The target was an HPt domain-containing protein from an Acidobacteriota bacterium, possibly a single domain of it: MRGRKTLDAQALLATVDGDKEFLRRLVDLFFESCPGYLSEMRDSIARGHREGFCKAAHALKGGLGALHADASFDPALQMERIGREGNLAEAGQLQTVLEQELELLRPALTDLAERGAG

The starting binder was a nanobody, numbered sequentially along its chain: QVKLEESGGGLVQAGGSLRLSCAASGRTSDIYVMGWFRQTPGKERELVAAIQWIYGLPHYADSVKGRFTISRDNAKSTVYLQMNSLKPEDTAVYYCAALLAERGSTYWGPGTQVTVSS

Computed backbone of the complex, before any changes:
């Protein structure tokens, strides 16, 4: 988890074929969805609600993978694994790490969408 | 691999309507977003509409808001674009695209021509 890039900007720009409008719309779509995923995950930890946790973690991980957000993707992947196979009670600290990485991700994505790759 | 096939393009008079369909086949379980782009002669390709696959959250370019509606049928792995109140400026080749969740790969359809006569 430590040492991964907040955002692989070149990979993301390649994914959208350098299209700044498409990039902006993907960023908007992700951050409109993100609070719902995080809320469902926290509620599911509190209730021991494994299926809901897995679905939300999977959706969040999928979006982070599509955006090449490596630093956020890694903890999201671990959350998904905990949902499938692990002890849900142990997920709280990891979700805090994930949320911290997402706070770093937002300005990185916004800056890229506004300036492009160059 | 994901393969995309568009249908529904054609010639229509201004003020008319068309409905585009794009069927995805192959490994469609990894789709994060599907959408439509268009390209007019002499211009860059632009996003028209996109829809988040799991939750169905749509996005639209400002130029088509209120006139176009994107929707999806997850069971058929198909995305639709209902285009109403068509204008000559909507004339373009319309491309379907699918953005995959975990690898950030984008797949494109071959495109379908939409021509709006005045």
């Amino acid at each position: 988890m430590r040492g991964r890039k907040t955002l692989d900007a070149q990979a993301l720009l390649a994914t959208v074929d350098g299209d700044k409008e498409f990039l902006r719309r993907l960023v908007d779509l992700f951050f409109e969805s993100c609070p719902g995923y995080l809320s469902e995950m926290r509620d599911s930890i509190a209730r021991g609600h494994r299926e809901g946790f897995c679905k939300a973690a999977h959706a969040l991980k999928g979006g982070l993978g599509a955006l090449h957000a490596d630093a956020s993707f890694d903890p999201a992947l671990q959350m998904e694994r905990i949902g499938r196979e692990g002890n849900l009670a142990e997920a709280g600290q990891l979700q805090t790490v994930l949320e911290q990485e997402l706070e770093l991700l937002r300005p990185a994505l916004t800056d890229l969408a506004e300036r492009g790759a160059g | 691999q994901v393969k995309l096939e568009e249908s529904g393009g054609g010639l229509v008079q201004a003020g008319g309507s068309l409905r585009l369909s794009c069927a995805a086949s192959g490994r469609t379980s990894d789709i994060y977003v599907m959408g439509w782009f268009r390209q007019t002669p002499g211009k860059e390709r632009e996003l028209v509409a996109a829809i988040q696959w799991i939750y169905g959250l749509p996005h639209y370019a400002d130029s088509v808001k209120g006139r176009f509606t994107i929707s999806r049928d997850n069971a058929k792995s198909t995305v639709y674009l209902q285009m109403n109140s068509l204008k000559p400026e909507d004339t373009a080749v319309y491309y379907c695209a699918a953005l995959l969740a975990e690898r950030g790969s984008t797949y494109w359809g071959p495109g379908t021509q939409v021509t709006v006569s005045s």

The site was mostly helical. Target Phe22, Leu26 and Leu29 offered hydrophobic side chains, while target Ala59, Gly62, Gly63 and Ala66 formed a low-lying patch with little covering the backbone. The nanobody met this surface with its three CDR loops and its framework residues Phe37 and Leu47. All structures and binding changes described here were computed, not measured in a laboratory. Each trial modified the best design so far, called the incumbent.

Trial 1 put phenylalanine in place of the binder's Val33, which lay against target Leu29, and valine in place of Tyr55, which rested on target Tyr37 and Ala59. This binder was predicted to underperform the incumbent. No reliable pose emerged, so crowding at 33 and lost ring contact at 55 were both only possibilities.

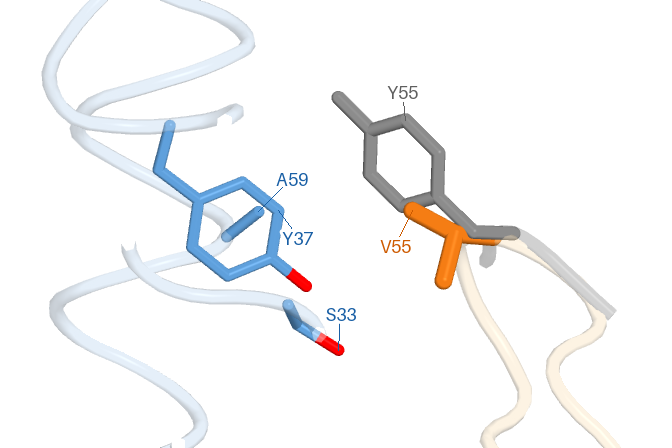
Valine in place of binder Tyr55, laid onto the earlier pose near target Ser33, Tyr37 and Ala59, with the old side chain gray, the new one orange and target residues blue. Each close-up shows one of several predicted models, with close polar atoms joined by dashes; the discussion ignores those that don't recur across predictions.

Trial 2 put leucine in place of Gly104 in CDR3, whose backbone hydrogen-bonded to target Thr15. Against the incumbent, predicted binding was far weaker, and the binder could not be placed with confidence. Glycine allows backbone angles that other residues resist, and the loop may have needed that freedom or lacked room for a side chain.

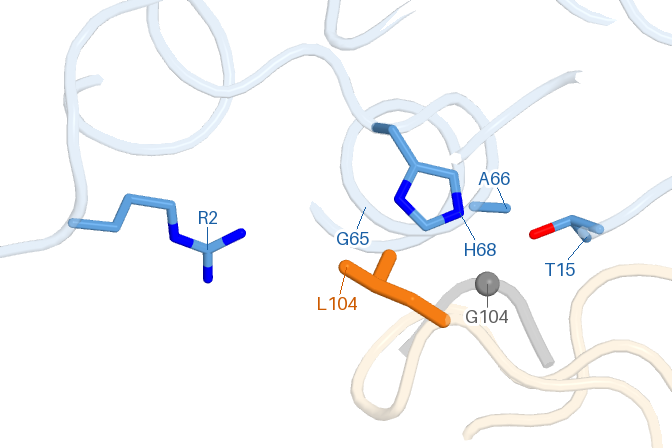
Leucine in place of binder Gly104, near target Thr15, Gly65, Ala66 and His68.

Trial 3 put threonine in place of Tyr32, tyrosine in place of Ala101 and glutamine in place of Thr106. Tyr32 had covered target Gly62, Gly63 and Ala66; Ala101 had touched Gly62 and formed a backbone hydrogen bond with Ala66; Thr106 had bonded to the Thr15 backbone. The replacements sharply reduced predicted affinity. Without a dependable pose, none could be singled out.

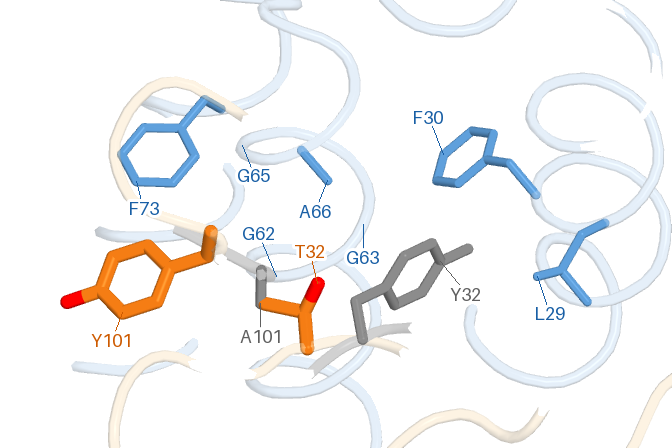
Tyrosine in place of binder Ala101 and threonine in place of Tyr32, near target Gly62, Gly63 and Ala66.

Trial 4 put valine in place of Tyr32, the ring over the target's glycines, and proline in place of Thr106, the partner of target Thr15. With these changes, modelled affinity fell steeply and the pose was uncertain. Valine has little reach and proline cannot donate a hydrogen bond, so either could have mattered.

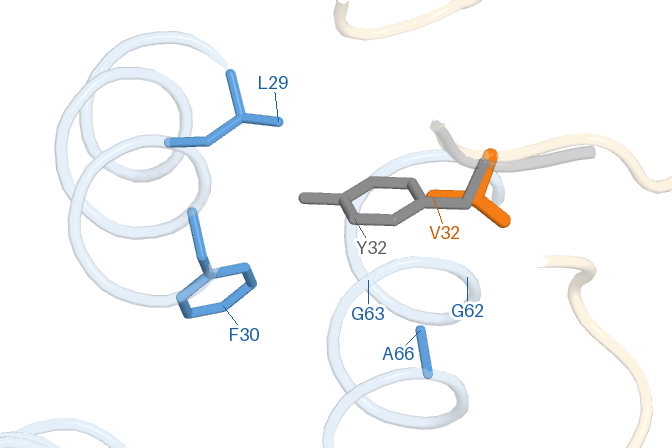
Valine in place of binder Tyr32, laid onto the earlier pose near target Gly62, Gly63 and Ala66.

Trial 5 again put valine in place of Tyr32, now with serine in place of Val33, the neighbor of target Leu29. This binder was predicted to fall far short of the incumbent. No trustworthy pose resulted, though shrinking adjacent CDR1 residues plausibly left hydrophobic target surface uncovered.

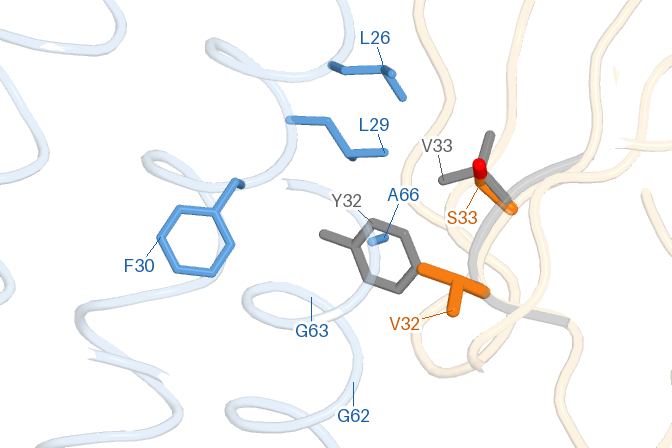
Valine in place of binder Tyr32 and serine in place of Val33, laid onto the earlier pose near target Leu29, Gly62 and Ala66.

Trial 6 put lysine in place of Leu57 in CDR2, which only grazed target Leu29, Glu32 and Ser33. Predicted binding was about equivalent, and the incumbent stayed. The lysine lay against Leu29 and formed a salt bridge with Glu32, but binder His59 lost its hydrogen bond to that glutamate. One polar contact seemed simply to have been traded for another.

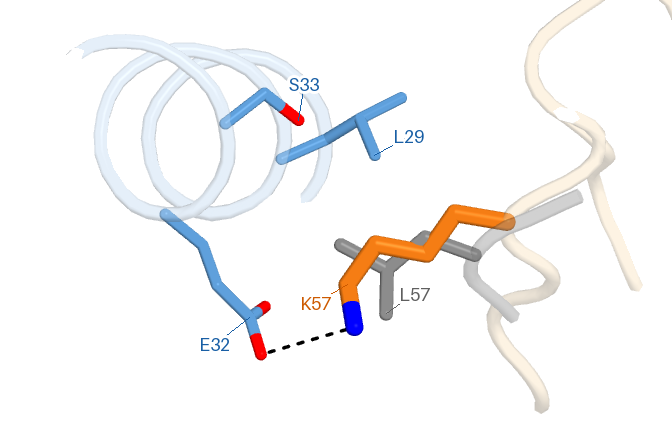
Lysine in place of binder Leu57, near target Leu29, Glu32 and Ser33.

Trial 7 put lysine in place of Tyr32 and isoleucine in place of Tyr55, removing the rings on the target's glycine patch and Tyr37, respectively. The pair greatly reduced predicted affinity. The pose was unresolved, but neither new side chain could have supplied a flat aromatic face.

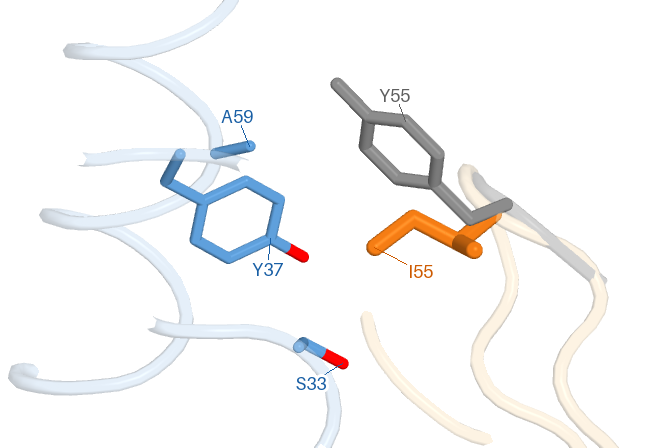
Isoleucine in place of binder Tyr55, laid onto the earlier pose near target Ser33, Tyr37 and Ala59.

Trial 8 put phenylalanine in place of Tyr32 on the glycine patch, alanine in place of Leu100, which brushed target Ala66, and proline in place of Gly104, which bonded to target Thr15. Here modelled affinity dropped. Phe32 and Ala100 kept their predecessors' contacts, whereas Pro104 made no lasting one. That cast suspicion on the proline without isolating it.

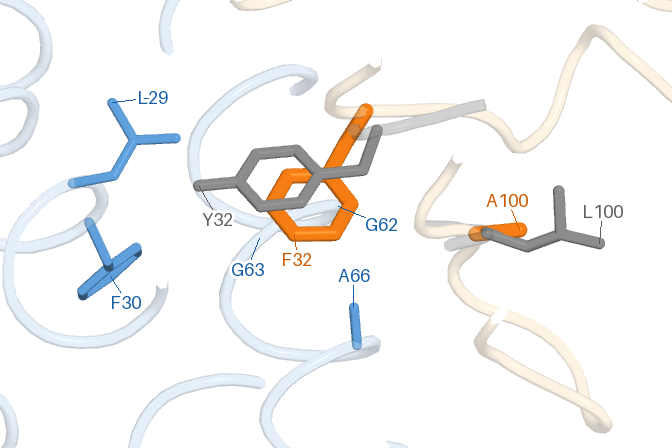
Phenylalanine in place of binder Tyr32 and alanine in place of Leu100, with target Gly62, Gly63 and Ala66.

Trial 9 put isoleucine in place of Leu100, leucine in place of Ala101 and glutamine in place of Glu102. Leu100 had skimmed target Ala66, Ala101 had sat against Gly62 and Ala66, and Glu102 had held no stable contact. This binder was predicted to underperform the incumbent and had no convincing pose. Bulk at 101, so near the target backbone, was one possible cause.

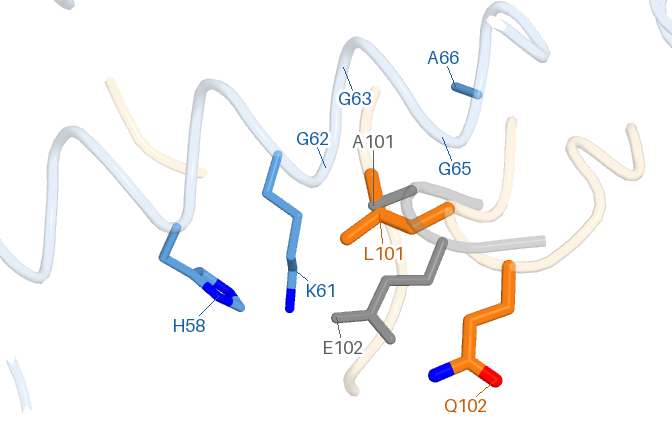
Leucine in place of binder Ala101 and glutamine in place of Glu102, near target Lys61, Gly62 and Ala66.

Trial 10 put arginine in place of Leu100, at the fringe of target Ala66. Predicted binding was roughly level with the incumbent, which was retained. Arginine made the same glancing contact, suggesting that this side chain pointed largely away from the target.

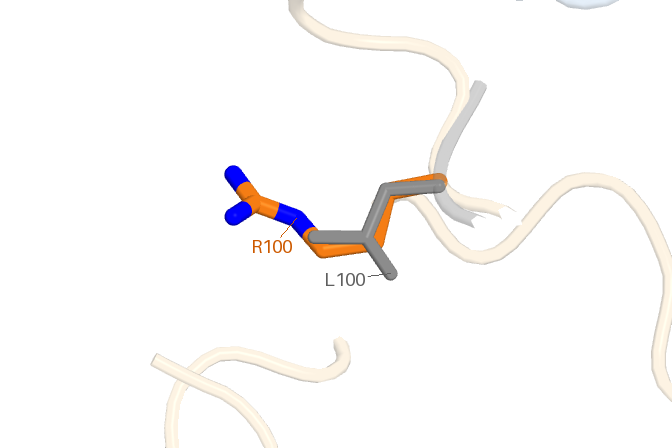
Arginine in place of binder Leu100, with no target residue close enough to draw.

Trial 11 put tyrosine in place of His59, phenylalanine in place of Leu100 and lysine in place of Ser105. His59 had touched target Leu29 and bonded to Glu32, Leu100 had brushed Ala66, and Ser105 had no consistent partner. The replacements enhanced predicted affinity, and all were carried forward. Tyr59 lay against target Arg25, Phe100 and Lys105 only grazed the target, and the binder's Gly104 backbone gained a hydrogen bond to target His68. Aromatic rings pair well with arginine, but the credit could not be divided.

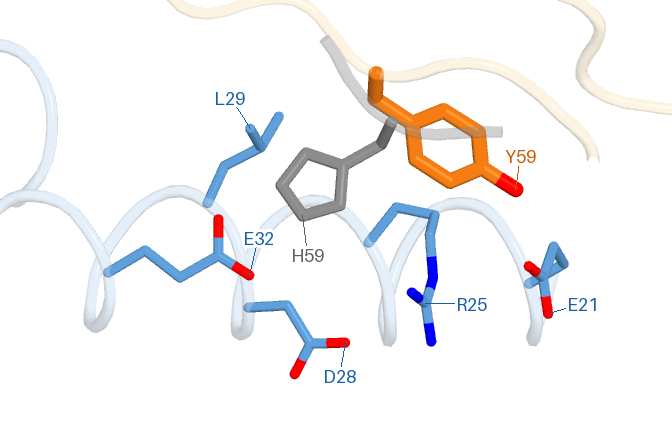
Tyrosine in place of binder His59, near target Arg25, Leu29 and Glu32.

Trial 12 put glutamine in place of Tyr55, by then touching target Tyr37, Lys55 and Ala59, and tyrosine in place of Thr106, still bonded to the target's Thr15 backbone. With both made, modelled affinity declined. Gln55 retained only Tyr37, and Tyr106 exchanged the hydrogen bond for contact with target Phe22. Binder Tyr32 and Leu57 lost packing, and Glu102 lost a salt bridge that the incumbent made with target Lys61, suggesting a wider loosening.

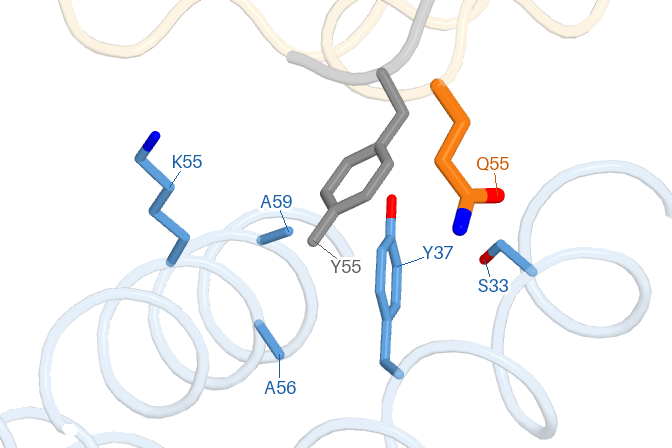
Glutamine in place of binder Tyr55, near target Tyr37, Lys55 and Ala59.

Trial 13 put histidine in place of Tyr32, over target Gly62, Gly63 and Ala66. This binder was predicted to bind less well than the incumbent. Histidine touched the same residues, and binder Ile54 even gained contact with target Lys55, so the contacts did not explain the loss. A smaller, more polar ring may have covered the patch less effectively.

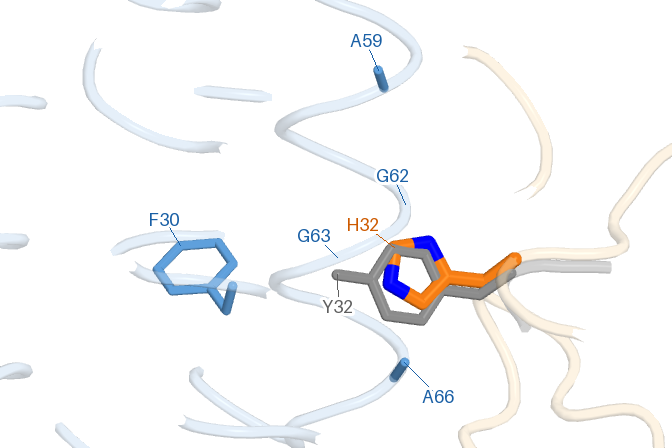
Histidine in place of binder Tyr32, near target Gly62, Gly63 and Ala66.

Trial 14 put tryptophan in place of Tyr55, which met target Tyr37, Lys55 and Ala59, and leucine in place of Ala101, which met Gly62 and Ala66. Versus the incumbent, predicted binding was much weaker. Trp55 kept Tyr37 and reached Ala56 but left Lys55 and Ala59. Leu101 still touched Gly62 but lacked the backbone bond to Ala66. Either larger residue might have pushed its loop out of position.

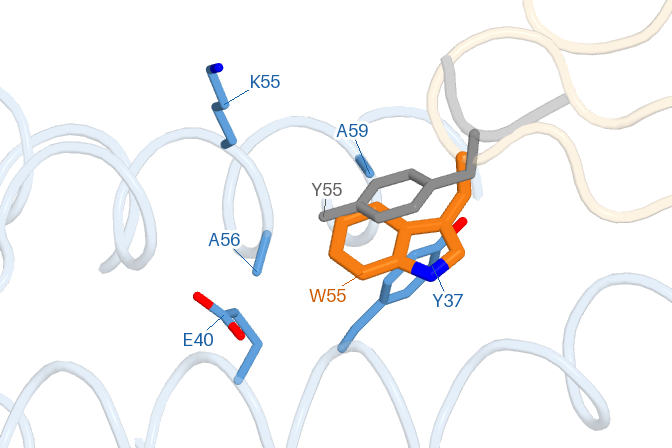
Tryptophan in place of binder Tyr55, near target Tyr37, Lys55, Ala56 and Ala59.

Trial 15 put methionine in place of Tyr32 on the glycine patch, valine in place of Ile54 on target Ala59, and arginine in place of Tyr59 on target Arg25. The replacements severely reduced predicted affinity and left no credible pose. Reduced packing and repulsion between the arginines were both plausible.

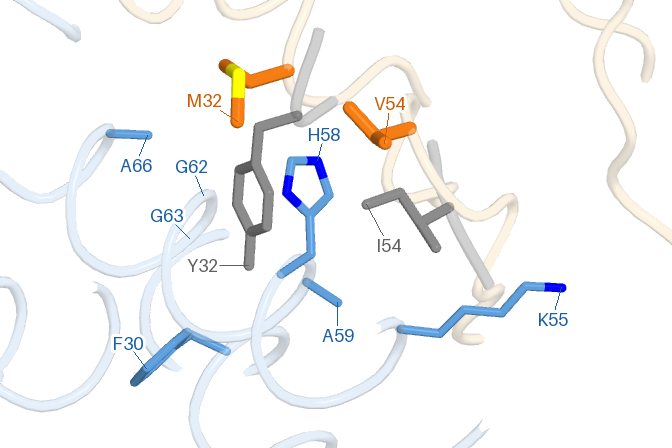
Methionine in place of binder Tyr32 and valine in place of Ile54, near target Ala59, Gly62 and Ala66.

Trial 16 put leucine in place of Gln52, which hydrogen-bonded to target Tyr37, and aspartate in place of Glu102, which paired with target Lys61. With these made, modelled affinity climbed sharply, and both were kept. Leu52 settled against target Leu29, Asp102 had no steady partner, and binder Tyr55 gained contact with target Ser33. Hydrophobic packing may have outweighed the lost polar bonds, which compete with water, although neither replacement was tested alone.

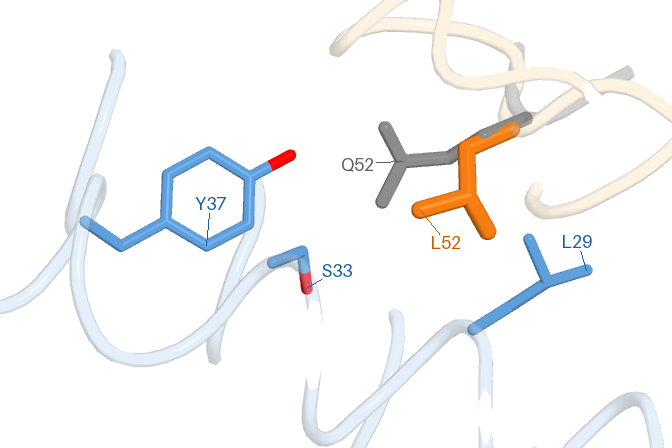
Leucine in place of binder Gln52, near target Leu29, Ser33 and Tyr37.

Trial 17 put glycine in place of Ala101, which touched target Gly62 and bonded to the Ala66 backbone. This binder was predicted to outperform the incumbent and succeeded it. Gly101 only lightly touched target Lys61, Gly62, Gly65, Ala66 and Phe73. Binder Ile54 gained target Lys55 and His58, and Tyr55 regained Lys55, while contacts with target Leu26, Leu29 and Ser33 were lost. Removing the methyl group probably let the binder reseat, consistent with the poorer predictions for every variant enlarged at 101.

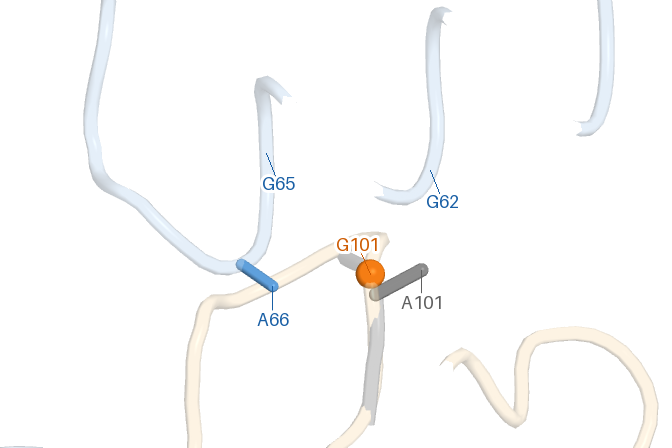
Glycine in place of binder Ala101, near target Gly62, Gly65 and Ala66.

The best design carried Leu52, Tyr59, Phe100, Gly101, Asp102 and Lys105. It had a confidently modelled interface and was predicted to bind far better than the start: QVKLEESGGGLVQAGGSLRLSCAASGRTSDIYVMGWFRQTPGKERELVAAILWIYGLPYYADSVKGRFTISRDNAKSTVYLQMNSLKPEDTAVYYCAALFGDRGKTYWGPGTQVTVSS

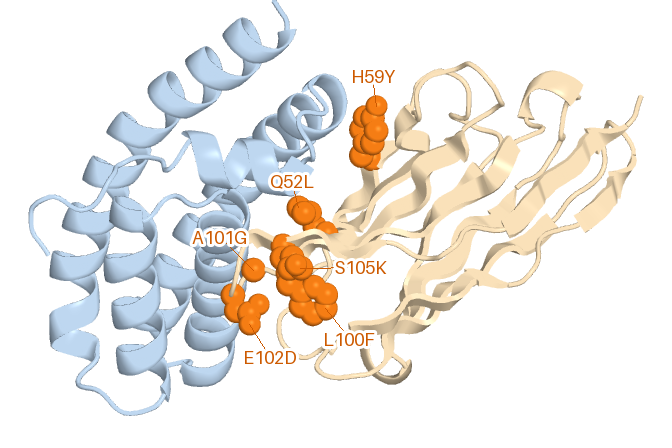
The final complex, with the target pale blue, the binder pale orange and the side chains that differ from the start as orange spheres.

Overall, the predictions favored binder tyrosines at 32, over target Gly62, Gly63 and Ala66, and at 55, against target Tyr37, Lys55, Ala56 and Ala59. Every variant lacking either fared worse, though only histidine at 32 was tested alone. Binder Ile54 packed beside them, while Phe37, Leu47 and Leu99, never varied, covered target Phe22, Arg25, Leu26 and Ala66. Leucine at 52 and tyrosine at 59 were favored as parts of combinations.

In CDR3, the predictions favored glycine at 101 and 104, with the Gly104 backbone bonding to target Thr15 and His68, and Thr106 retained beside Thr15. Position 100 tolerated a charged side chain. They argued against bulk at 101 or 104, against giving up either key tyrosine, and against assuming that an added salt bridge would strengthen binding.